# Fitting a nanobody to a charged helical surface

How do you grip a surface where greasy side chains lie among charged ones? Covering the nonpolar parts can pay well, but any charge buried along the way gives up water and needs a partner in return. That is the problem posed by our site, a patch of helices and loops on dephospho-CoA kinase from Aquificaceae.

Here is the target, possibly just one domain of the protein: MQYDWKKYEDKLKALREFLEKADALSPEVEAKLYLPGEEGAEKDAKVPYILLCYYTKENVCHKRKIELFEYYLQEDLKDLISKITSMAEEFAMEIEHSEYGGG

And here is the starting nanobody: EVQLVESGGGLVQPGGSLRLSCTTSTSISSFDAIGWYRQAPGKQRELVASIILDFYPEYADSMKGRFTISRDNARNTVFLEMNNLTTEDTAVYYCNAERWLSLSGDEDYWGQGTQVTVSS

Structure prediction before any mutation:
Amino acid sequence: MQYDWKKYEDKLKALREFLEKADALSPEVEAKLYLPGEEGAEKDAKVPYILLCYYTKENVCHKRKIELFEYYLQEDLKDLISKITSMAEEFAMEIEHSEYGGG
Amino acid sequence: EVQLVESGGGLVQPGGSLRLSCTTSTSISSFDAIGWYRQAPGKQRELVASIILDFYPEYADSMKGRFTISRDNARNTVFLEMNNLTTEDTAVYYCNAERWLSLSGDEDYWGQGTQVTVSS
């Protein structure tokens, strides 16, 4: 659902700075925040989103997009970051299971 | 060992102002969050204000417009300026600092608290 994401601009800046810390989520999962219309963002993006990138041993990046609908940005920043971390952990476990034959 | 020392509490009349200080034994920029909680008698401890990632202030909705959090990194000190105080603001105010290790929230430090009493 599209919304006026610019009213959360300070919170989004803080989230970006957190995600840019080394090993913010884990050594194997990188995350990058994209804003609609920003260089590198998906051309038709309607809301801010986070692109997770899980690197395997072959340097192949498995990607997952988390769209930041307004209810995410209405949460306290600490709670939002905690939820994103949990999603990244779940994502990593899913990839590990598929790469290692169920593991 | 991380130590947090609050000061600036006291007795003030309704409508008055106070400034609380929290001095840390380590750089305040080393914490992912540092700020203030309060606990009134018989109530749960609640967030008042916090500086996240050394720049982003968050306030509880009830504190917006009356309280201001700020910092002096050179003196390892975080401040809470409280204005237009009411008796409902009477509580022990605690300094809190956190480090978010992979967002597990494993490091959580508290000061001893400073009493704020708003009474006519």
């Amino acid at each position: 659902m599209q919304y006026d994401w610019k009213k959360y601009e300070d919170k989004l800046k803080a989230l970006r700075e957190f995600l840019e810390k080394a090993d913010a989520l884990s050594p194997e999962v990188e995350a990058k925040l994209y804003l609609p219309g920003e260089e590198g963002a998906e051309k038709d993006a309607k809301v801010p989103y986070i692109l997770l990138c899980y690197y395997t041993k072959e340097n192949v990046c498995h990607k997952r997009k988390i769209e930041l609908f307004e209810y995410y940005l209405q949460e306290d920043l600490k709670d939002l970051i905690s939820k994103i971390t949990s999603m990244a952990e779940e994502f990593a476990m899913e990839i590990e299971h598929s790469e290692y034959g169920g593991g | 060992e991380v130590q947090l020392v609050e000061s600036g509490g006291g007795l003030v009349q309704p409508g008055g102002s106070l400034r609380l200080s929290c001095t840390t034994s380590t750089s305040i920029s080393s914490f992912d969050a540092i700020g203030w909680y309060r606990q009134a008698p018989g109530k749960q401890r609640e967030l008042v204000a916090s500086i996240i990632l050394d720049f982003y202030p968050e306030y509880a909705d009830s504190m917006k417009g009356r309280f201001t959090i700020s910092r002096d990194n050179a003196r390892n000190t975080v401040f809470l300026e409280m204005n237009n105080l009411t008796t409902e603001d009477t509580a022990v105010y605690y300094c809190n600092a956190e480090r978010w290790l992979s967002l597990s929230g494993d490091e959580d430090y508290w000061g001893q608290g400073t009493q704020v009493t708003v009474s006519s």

Residues are numbered sequentially along each chain, not by an antibody scheme. All structures and outcomes here are computational predictions, with no assay behind them.

At the outset, the binder's CDR2 loop lies against the target's helices around Ala14 and Leu77. From CDR3, Trp100 touches the target's Phe18, Lys78 and Ile81. Binder Asp32 forms a salt bridge with target Lys21, as does binder Glu98 with target Lys78. Each trial edits the best sequence so far, which we'll call the working design.

## 1. L53Y

Here's what L53Y does to this binder: it raises predicted affinity by a large margin. In CDR2, Leu53 touches the target's Ala14 and Phe18. Tyrosine keeps Ala14 and lies against Glu17, which the binder's Phe55 gives up. CDR3 responds too, with new hydrogen bonds from the Trp100 backbone to target Lys21, and from Ser102 to the backbone of target Ala24.

A broad ring with a polar tip plausibly suits this border between nonpolar and charged surface, and may help seat the neighboring loop. We carry L53Y forward.

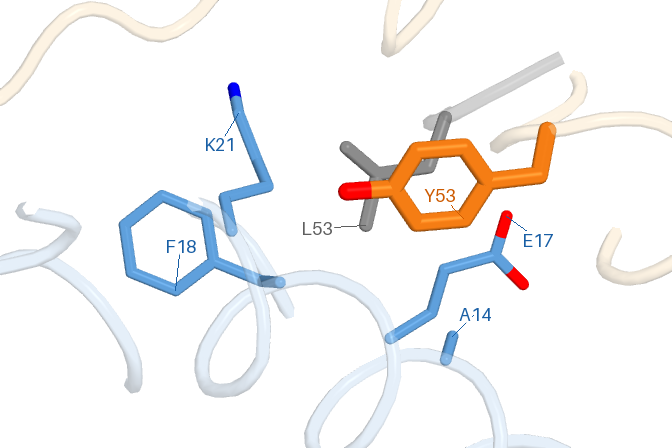
L53Y beside target Ala14, Glu17, Phe18 and Lys21, with the old side chain in gray, the new one in orange and target residues in blue. In every panel, a dashed line is a polar contact in that particular model; the discussion ignores those that don't recur across predictions.

## 2. Y56E

The model suggests that Y56E leaves affinity far lower than before. The binder's Tyr56, also in CDR2, spans the target's Asp10, Lys11, Ala14 and Leu77. With glutamate, no reliable binding arrangement emerges. You might hope for a salt bridge to Lys11, but the edit removes a ring from nonpolar surface and brings negative charge toward Asp10, both likely costs. Tyr56 stays.

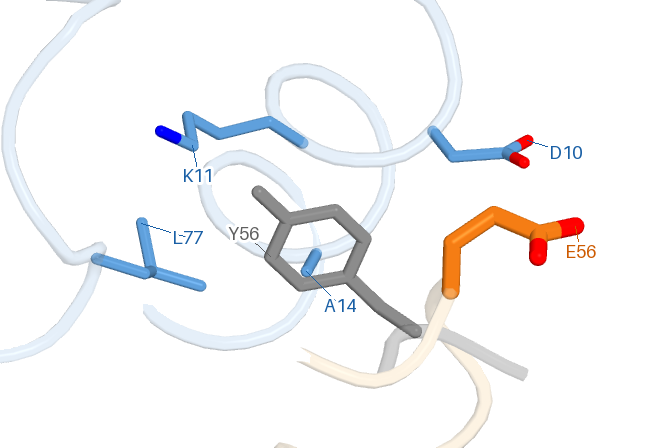
Y56E laid onto the earlier pose, with target Asp10, Lys11, Ala14 and Leu77.

## 3. F55L

Set against the working design, F55L is predicted to underperform. The binder's Phe55 rests against target Lys13 and Ala14. Leucine retains those and adds Glu17, but binder Tyr56 loses touch with Ala14. Perhaps a flat ring covers this stretch of helix, and supports its neighbor, better than a branched chain can. We keep phenylalanine.

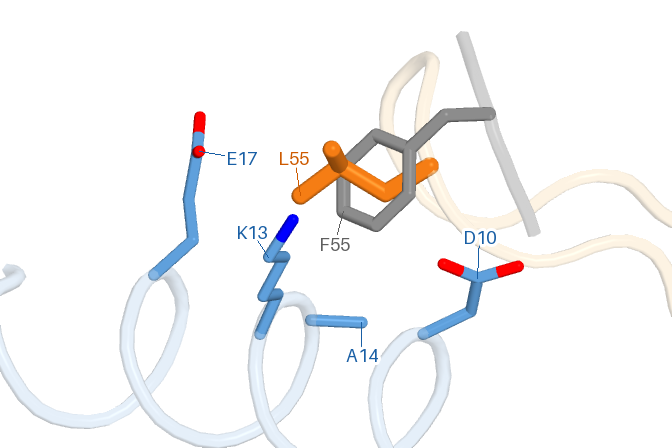
F55L near target Asp10, Lys13, Ala14 and Glu17.

## 4. E98D

The E98D mutant is expected to bind less tightly than the working design. Either acid at this CDR3 position makes a salt bridge to target Lys78. With the shorter aspartate, however, the binder's Asp106 loses its own bridge to that lysine, and a new contact between binder Glu58 and target Leu77 does not make up the difference. Glutamate's extra carbon may let both acids share Lys78, and Glu98 remains.

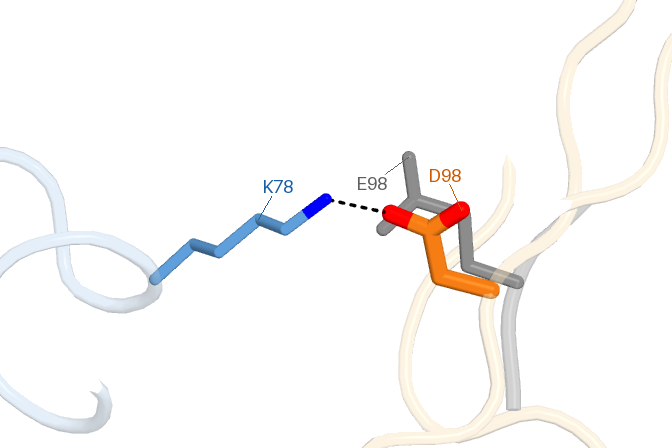
E98D with target Lys78.

## 5. F55R/S102Q

What does F55R/S102Q do? It sharply lowers predicted affinity, and the complex can no longer be placed with confidence. Beforehand, binder Phe55 covers target Lys13 and Ala14, while Ser102 bonds to the backbone of target Ala24. Arginine could be repelled by Lys13, and glutamine could be too long for serine's hydrogen bond. We can't divide the blame, and neither edit is kept.

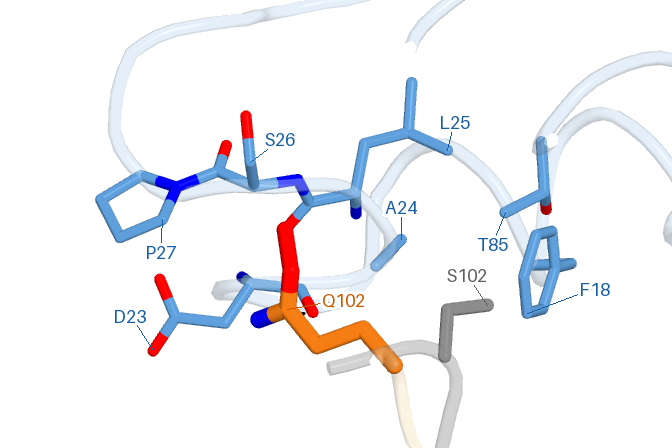
The S102Q edit among target Phe18, Asp23 through Pro27, and Thr85.

## 6. L103R

According to the model, L103R leaves affinity about where it was. In the working design, Leu103 of CDR3 lies along a target loop at Asp23, Leu25 and Ser26. Arginine trades Asp23 for Pro27 and forms no salt bridge. Its long carbon stem probably stands in for leucine while the charge earns little. The working design is unchanged.

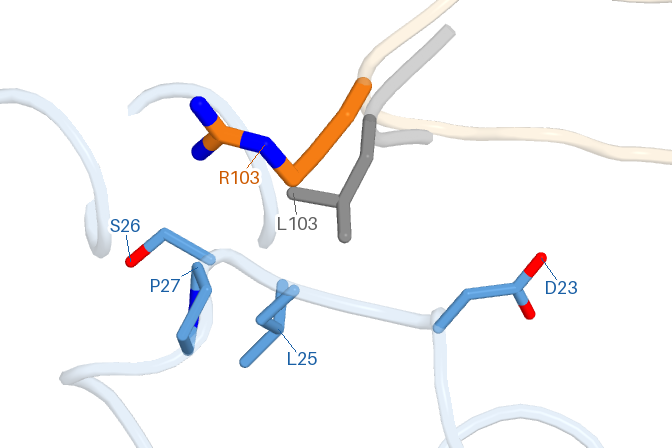
L103R alongside target Asp23, Leu25, Ser26 and Pro27.

## 7. Y56T/L103F

Next to the working design, Y56T/L103F falls far short in predicted binding and yields no trustworthy pose. Threonine is too small to reproduce the reach of binder Tyr56 from target Asp10 to Leu77, while phenylalanine brings a rigid ring to the target loop around Leu25. Given trial 2, losing the tyrosine is a reasonable suspect, but phenylalanine's own effect is unknown. Both edits are dropped.

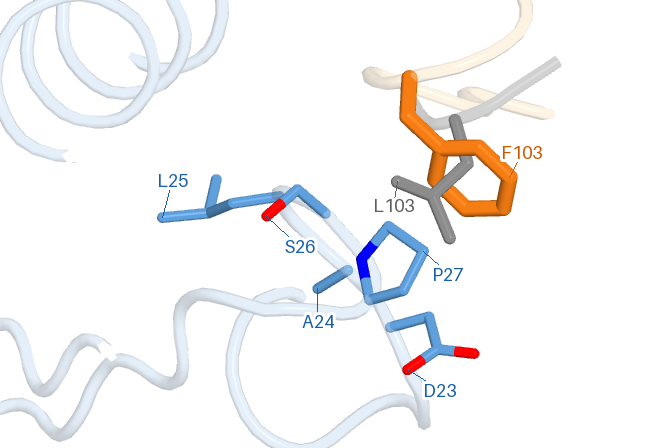
The L103F edit beside the target loop from Asp23 to Pro27.

## 8. Y56D

The Y56D mutant is predicted to bind much more weakly than the working design. Again the complex is unresolved, so we have no new contacts to inspect. Aspartate carries glutamate's charge on a shorter arm, and seems no better equipped to cover the target's Ala14 and Leu77 or to sit near Asp10. The tyrosine is retained.

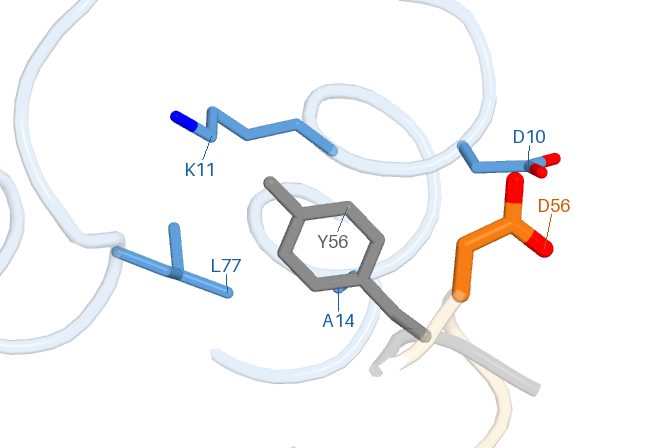
Y56D superimposed on the earlier pose, with target Asp10, Lys11, Ala14 and Leu77.

## 9. I52R/S102A

Here's the effect of I52R/S102A: computed affinity drops steeply, with no dependable geometry for the complex. In the working design, Ile52 of CDR2 makes a nonpolar contact with target Leu77, an awkward partner for arginine's charge. Alanine, meanwhile, lacks the hydroxyl that binder Ser102 offers to the backbone of target Ala24. Either change could contribute, and we take neither.

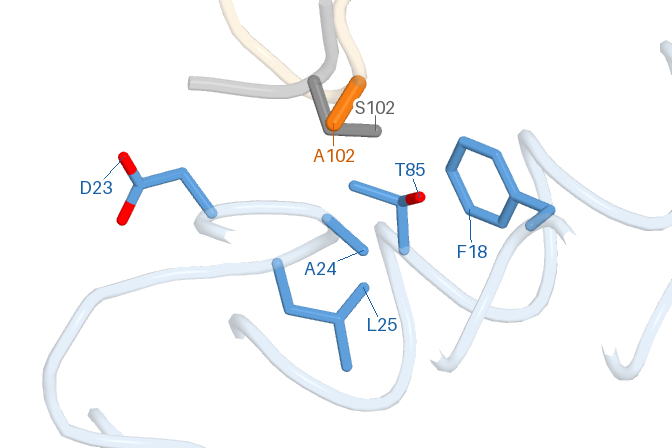
The S102A edit near target Phe18, Asp23, Ala24, Leu25 and Thr85.

## 10. E58Y

The model puts affinity lower after E58Y. The binder's Glu58 sits close to target Asp76, so you might expect that removing a like charge would help. But it also makes contact with that residue and hydrogen-bonds to the backbone of target Leu77. Tyrosine finds no lasting contact, and binder Tyr56 slips off target Ala14. The anchoring apparently outweighs the repulsion, so Glu58 stays.

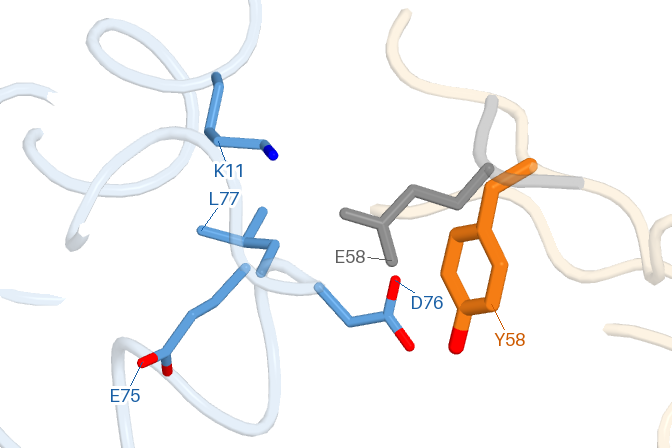
E58Y with target Lys11, Glu75, Asp76 and Leu77.

## 11. Y56G

In predicted binding, Y56G trails the working design by a wide margin, with no convincing placement on the target. Glycine adds no charge, but it strips away the side chain that spans the target's Asp10, Lys11, Ala14 and Leu77, and may loosen CDR2. So repulsion cannot be the whole story at this position. The common thread appears to be loss of the ring, which we keep.

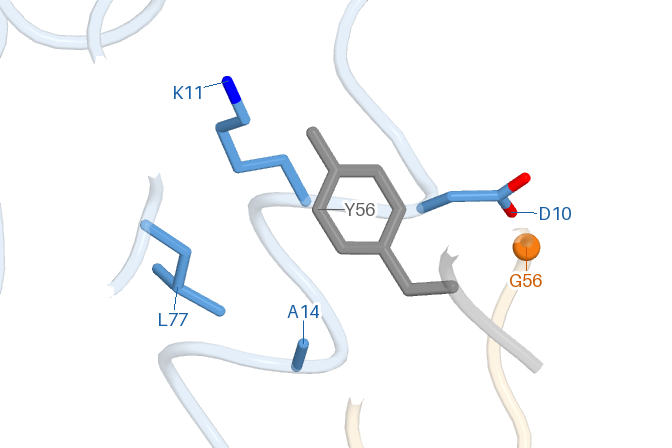
Y56G laid onto the earlier pose, by target Asp10, Lys11, Ala14 and Leu77.

## 12. Y53S

We expect the Y53S mutant to bind far less tightly than the working design. Serine still touches target Ala14 and even hydrogen-bonds to its backbone, while binder Phe55 takes back the contact with target Glu17. Yet CDR3 loses its links from Trp100 to target Lys21, Ser102 to target Ala24, and Asp106 to target Lys78.

Those hydrogen bonds from Trp100 and Ser102 arrived with the tyrosine in trial 1, which supports the idea that its bulk helps position CDR3. Tyr53 stays.

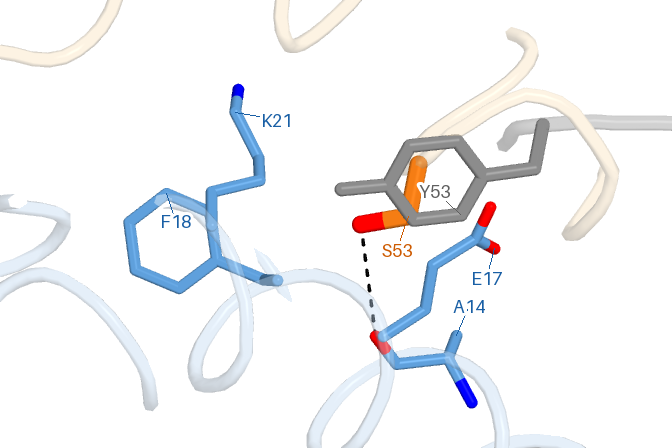
Y53S beside target Ala14, Glu17, Phe18 and Lys21.

## 13. S102Y

What about S102Y? It keeps predicted affinity roughly unchanged. The binder gives up serine's hydrogen bond to the backbone of target Ala24, and the ring settles against target Leu25, Ser26 and Glu89. This looks like an even exchange of a polar bond for packing, and shows that the position has room for a large side chain. With no clear gain, we continue with serine.

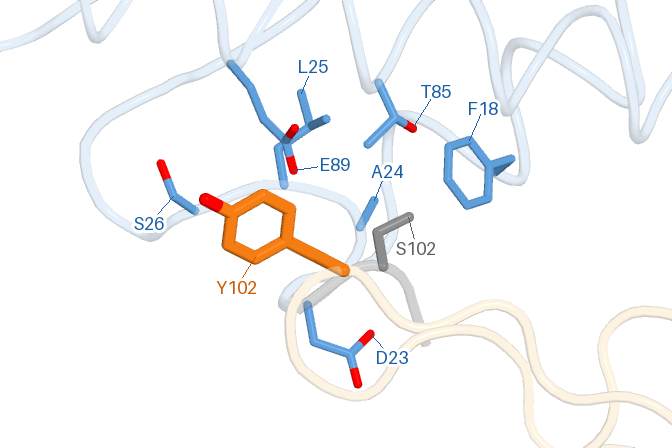
S102Y among target Phe18, Asp23 through Ser26, Thr85 and Glu89.

## 14. Y53N

The model suggests much weaker binding with Y53N, and cannot settle on a credible complex. Asparagine can form hydrogen bonds, but it lacks the broad face that binder Tyr53 lays against target Ala14 and Glu17. Taken with leucine and serine, this suggests that the position rewards aromatic bulk more than polarity or greasiness alone. We hold on to tyrosine.

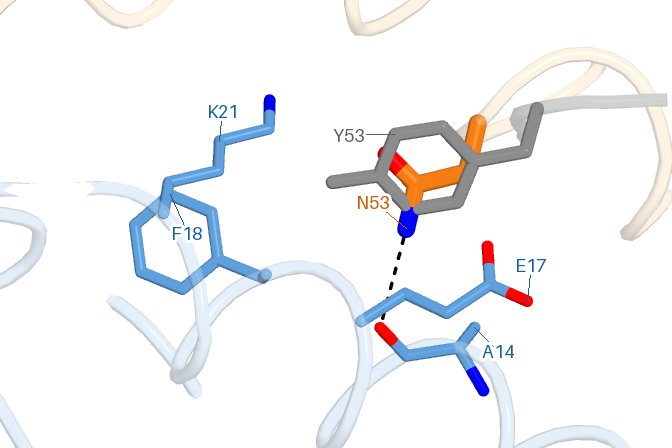
Y53N near target Ala14, Glu17, Phe18 and Lys21.

## 15. L103H

Compared with the working design, L103H comes out ahead in predicted affinity. Histidine preserves leucine's contacts with target Asp23, Leu25 and Ser26, extends to Pro27, and adds a hydrogen bond to the Asp23 backbone. The binder's Ser102 switches its hydrogen bond from target Ala24 to Thr85.

Arginine also reached Pro27, without benefit. Histidine's advantage may be a compact ring that both packs against the loop and bonds to its exposed backbone. L103H joins the working design.

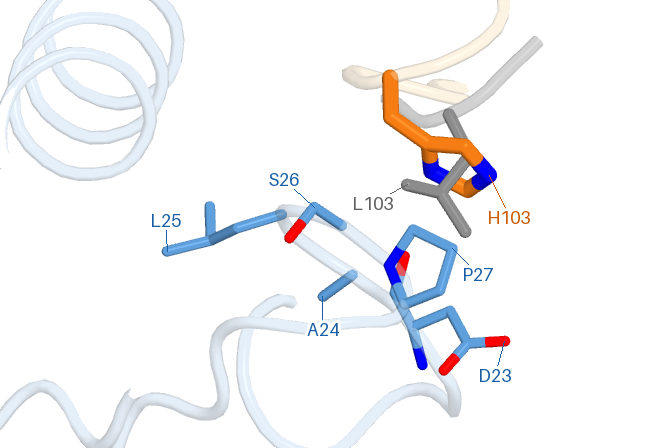
L103H against the target loop from Asp23 to Pro27.

## 16. S104G/G105R

The S104G/G105R mutant is expected to bind more tightly than the working design. Neither CDR3 position has a persistent target contact beforehand. Afterward, Gly104 only grazes target Thr85, and Arg105 still has no steady partner.

Look instead at their neighbors. Binder Ser102 leaves target Thr85 to bond with the Asp23 backbone. Binder His103 gives up its own bond there, gaining a backbone-to-backbone hydrogen bond with target Leu25 and a hydrogen bond to target Glu89. Moving the flexible glycine along the chain may let the loop turn more comfortably, though we can't credit either edit alone. Both are kept.

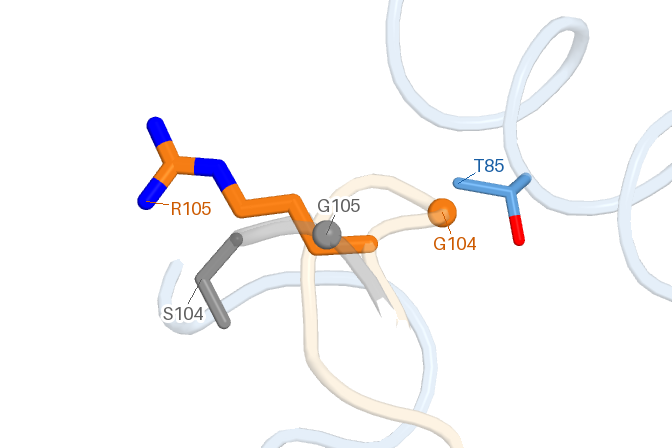
S104G/G105R near target Thr85, with the old binder laid onto the new pose.

## What this target wants

The best design overall carries L53Y/L103H/S104G/G105R. It is predicted to bind far better than the starting nanobody, through a confidently modelled interface.

Its sequence is: EVQLVESGGGLVQPGGSLRLSCTTSTSISSFDAIGWYRQAPGKQRELVASIIYDFYPEYADSMKGRFTISRDNARNTVFLEMNNLTTEDTAVYYCNAERWLSHGRDEDYWGQGTQVTVSS

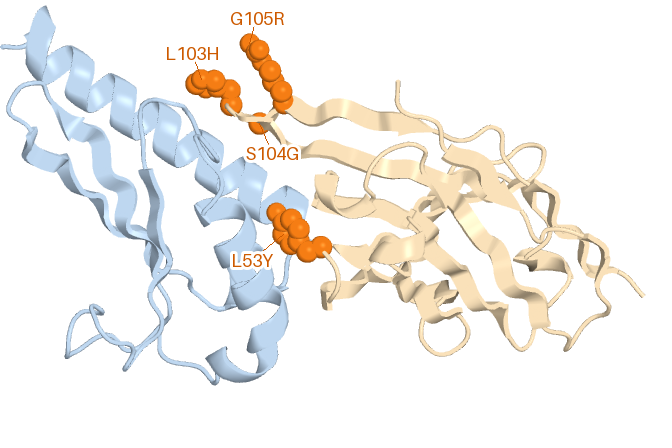
The whole final complex, with the target in pale blue, the binder in pale orange and side chains that differ from the start as orange spheres.

The predictions favor aromatic cover for the target helix around Ala14: tyrosine at binder positions 53 and 56, and phenylalanine at 55. They argue most strongly against small or acidic replacements at 56 and small polar ones at 53. Arginine at 52 or 55 appears only in poorly performing pairs, so it is suspect, though untested alone.

They also favor keeping glutamate at binder position 58, bonded to the target's Leu77 backbone despite nearby Asp76, and at 98, where it shares target Lys78 with binder Asp106. The binder's Asp32, Ile52 and Trp100 hold their contacts in the final model, although no trial isolates their contributions.

Along the target loop from Asp23 to Pro27, the predictions favor a side chain that can both pack and hydrogen-bond, with histidine the best tried at 103, followed in the chain by the Gly104 and Arg105 pair. Serine and tyrosine serve about equally at 102 where they were compared. Throughout, avoid judging an edit by its own contacts alone, because on this target a predicted gain or loss often comes with changes in what the neighboring residues can reach.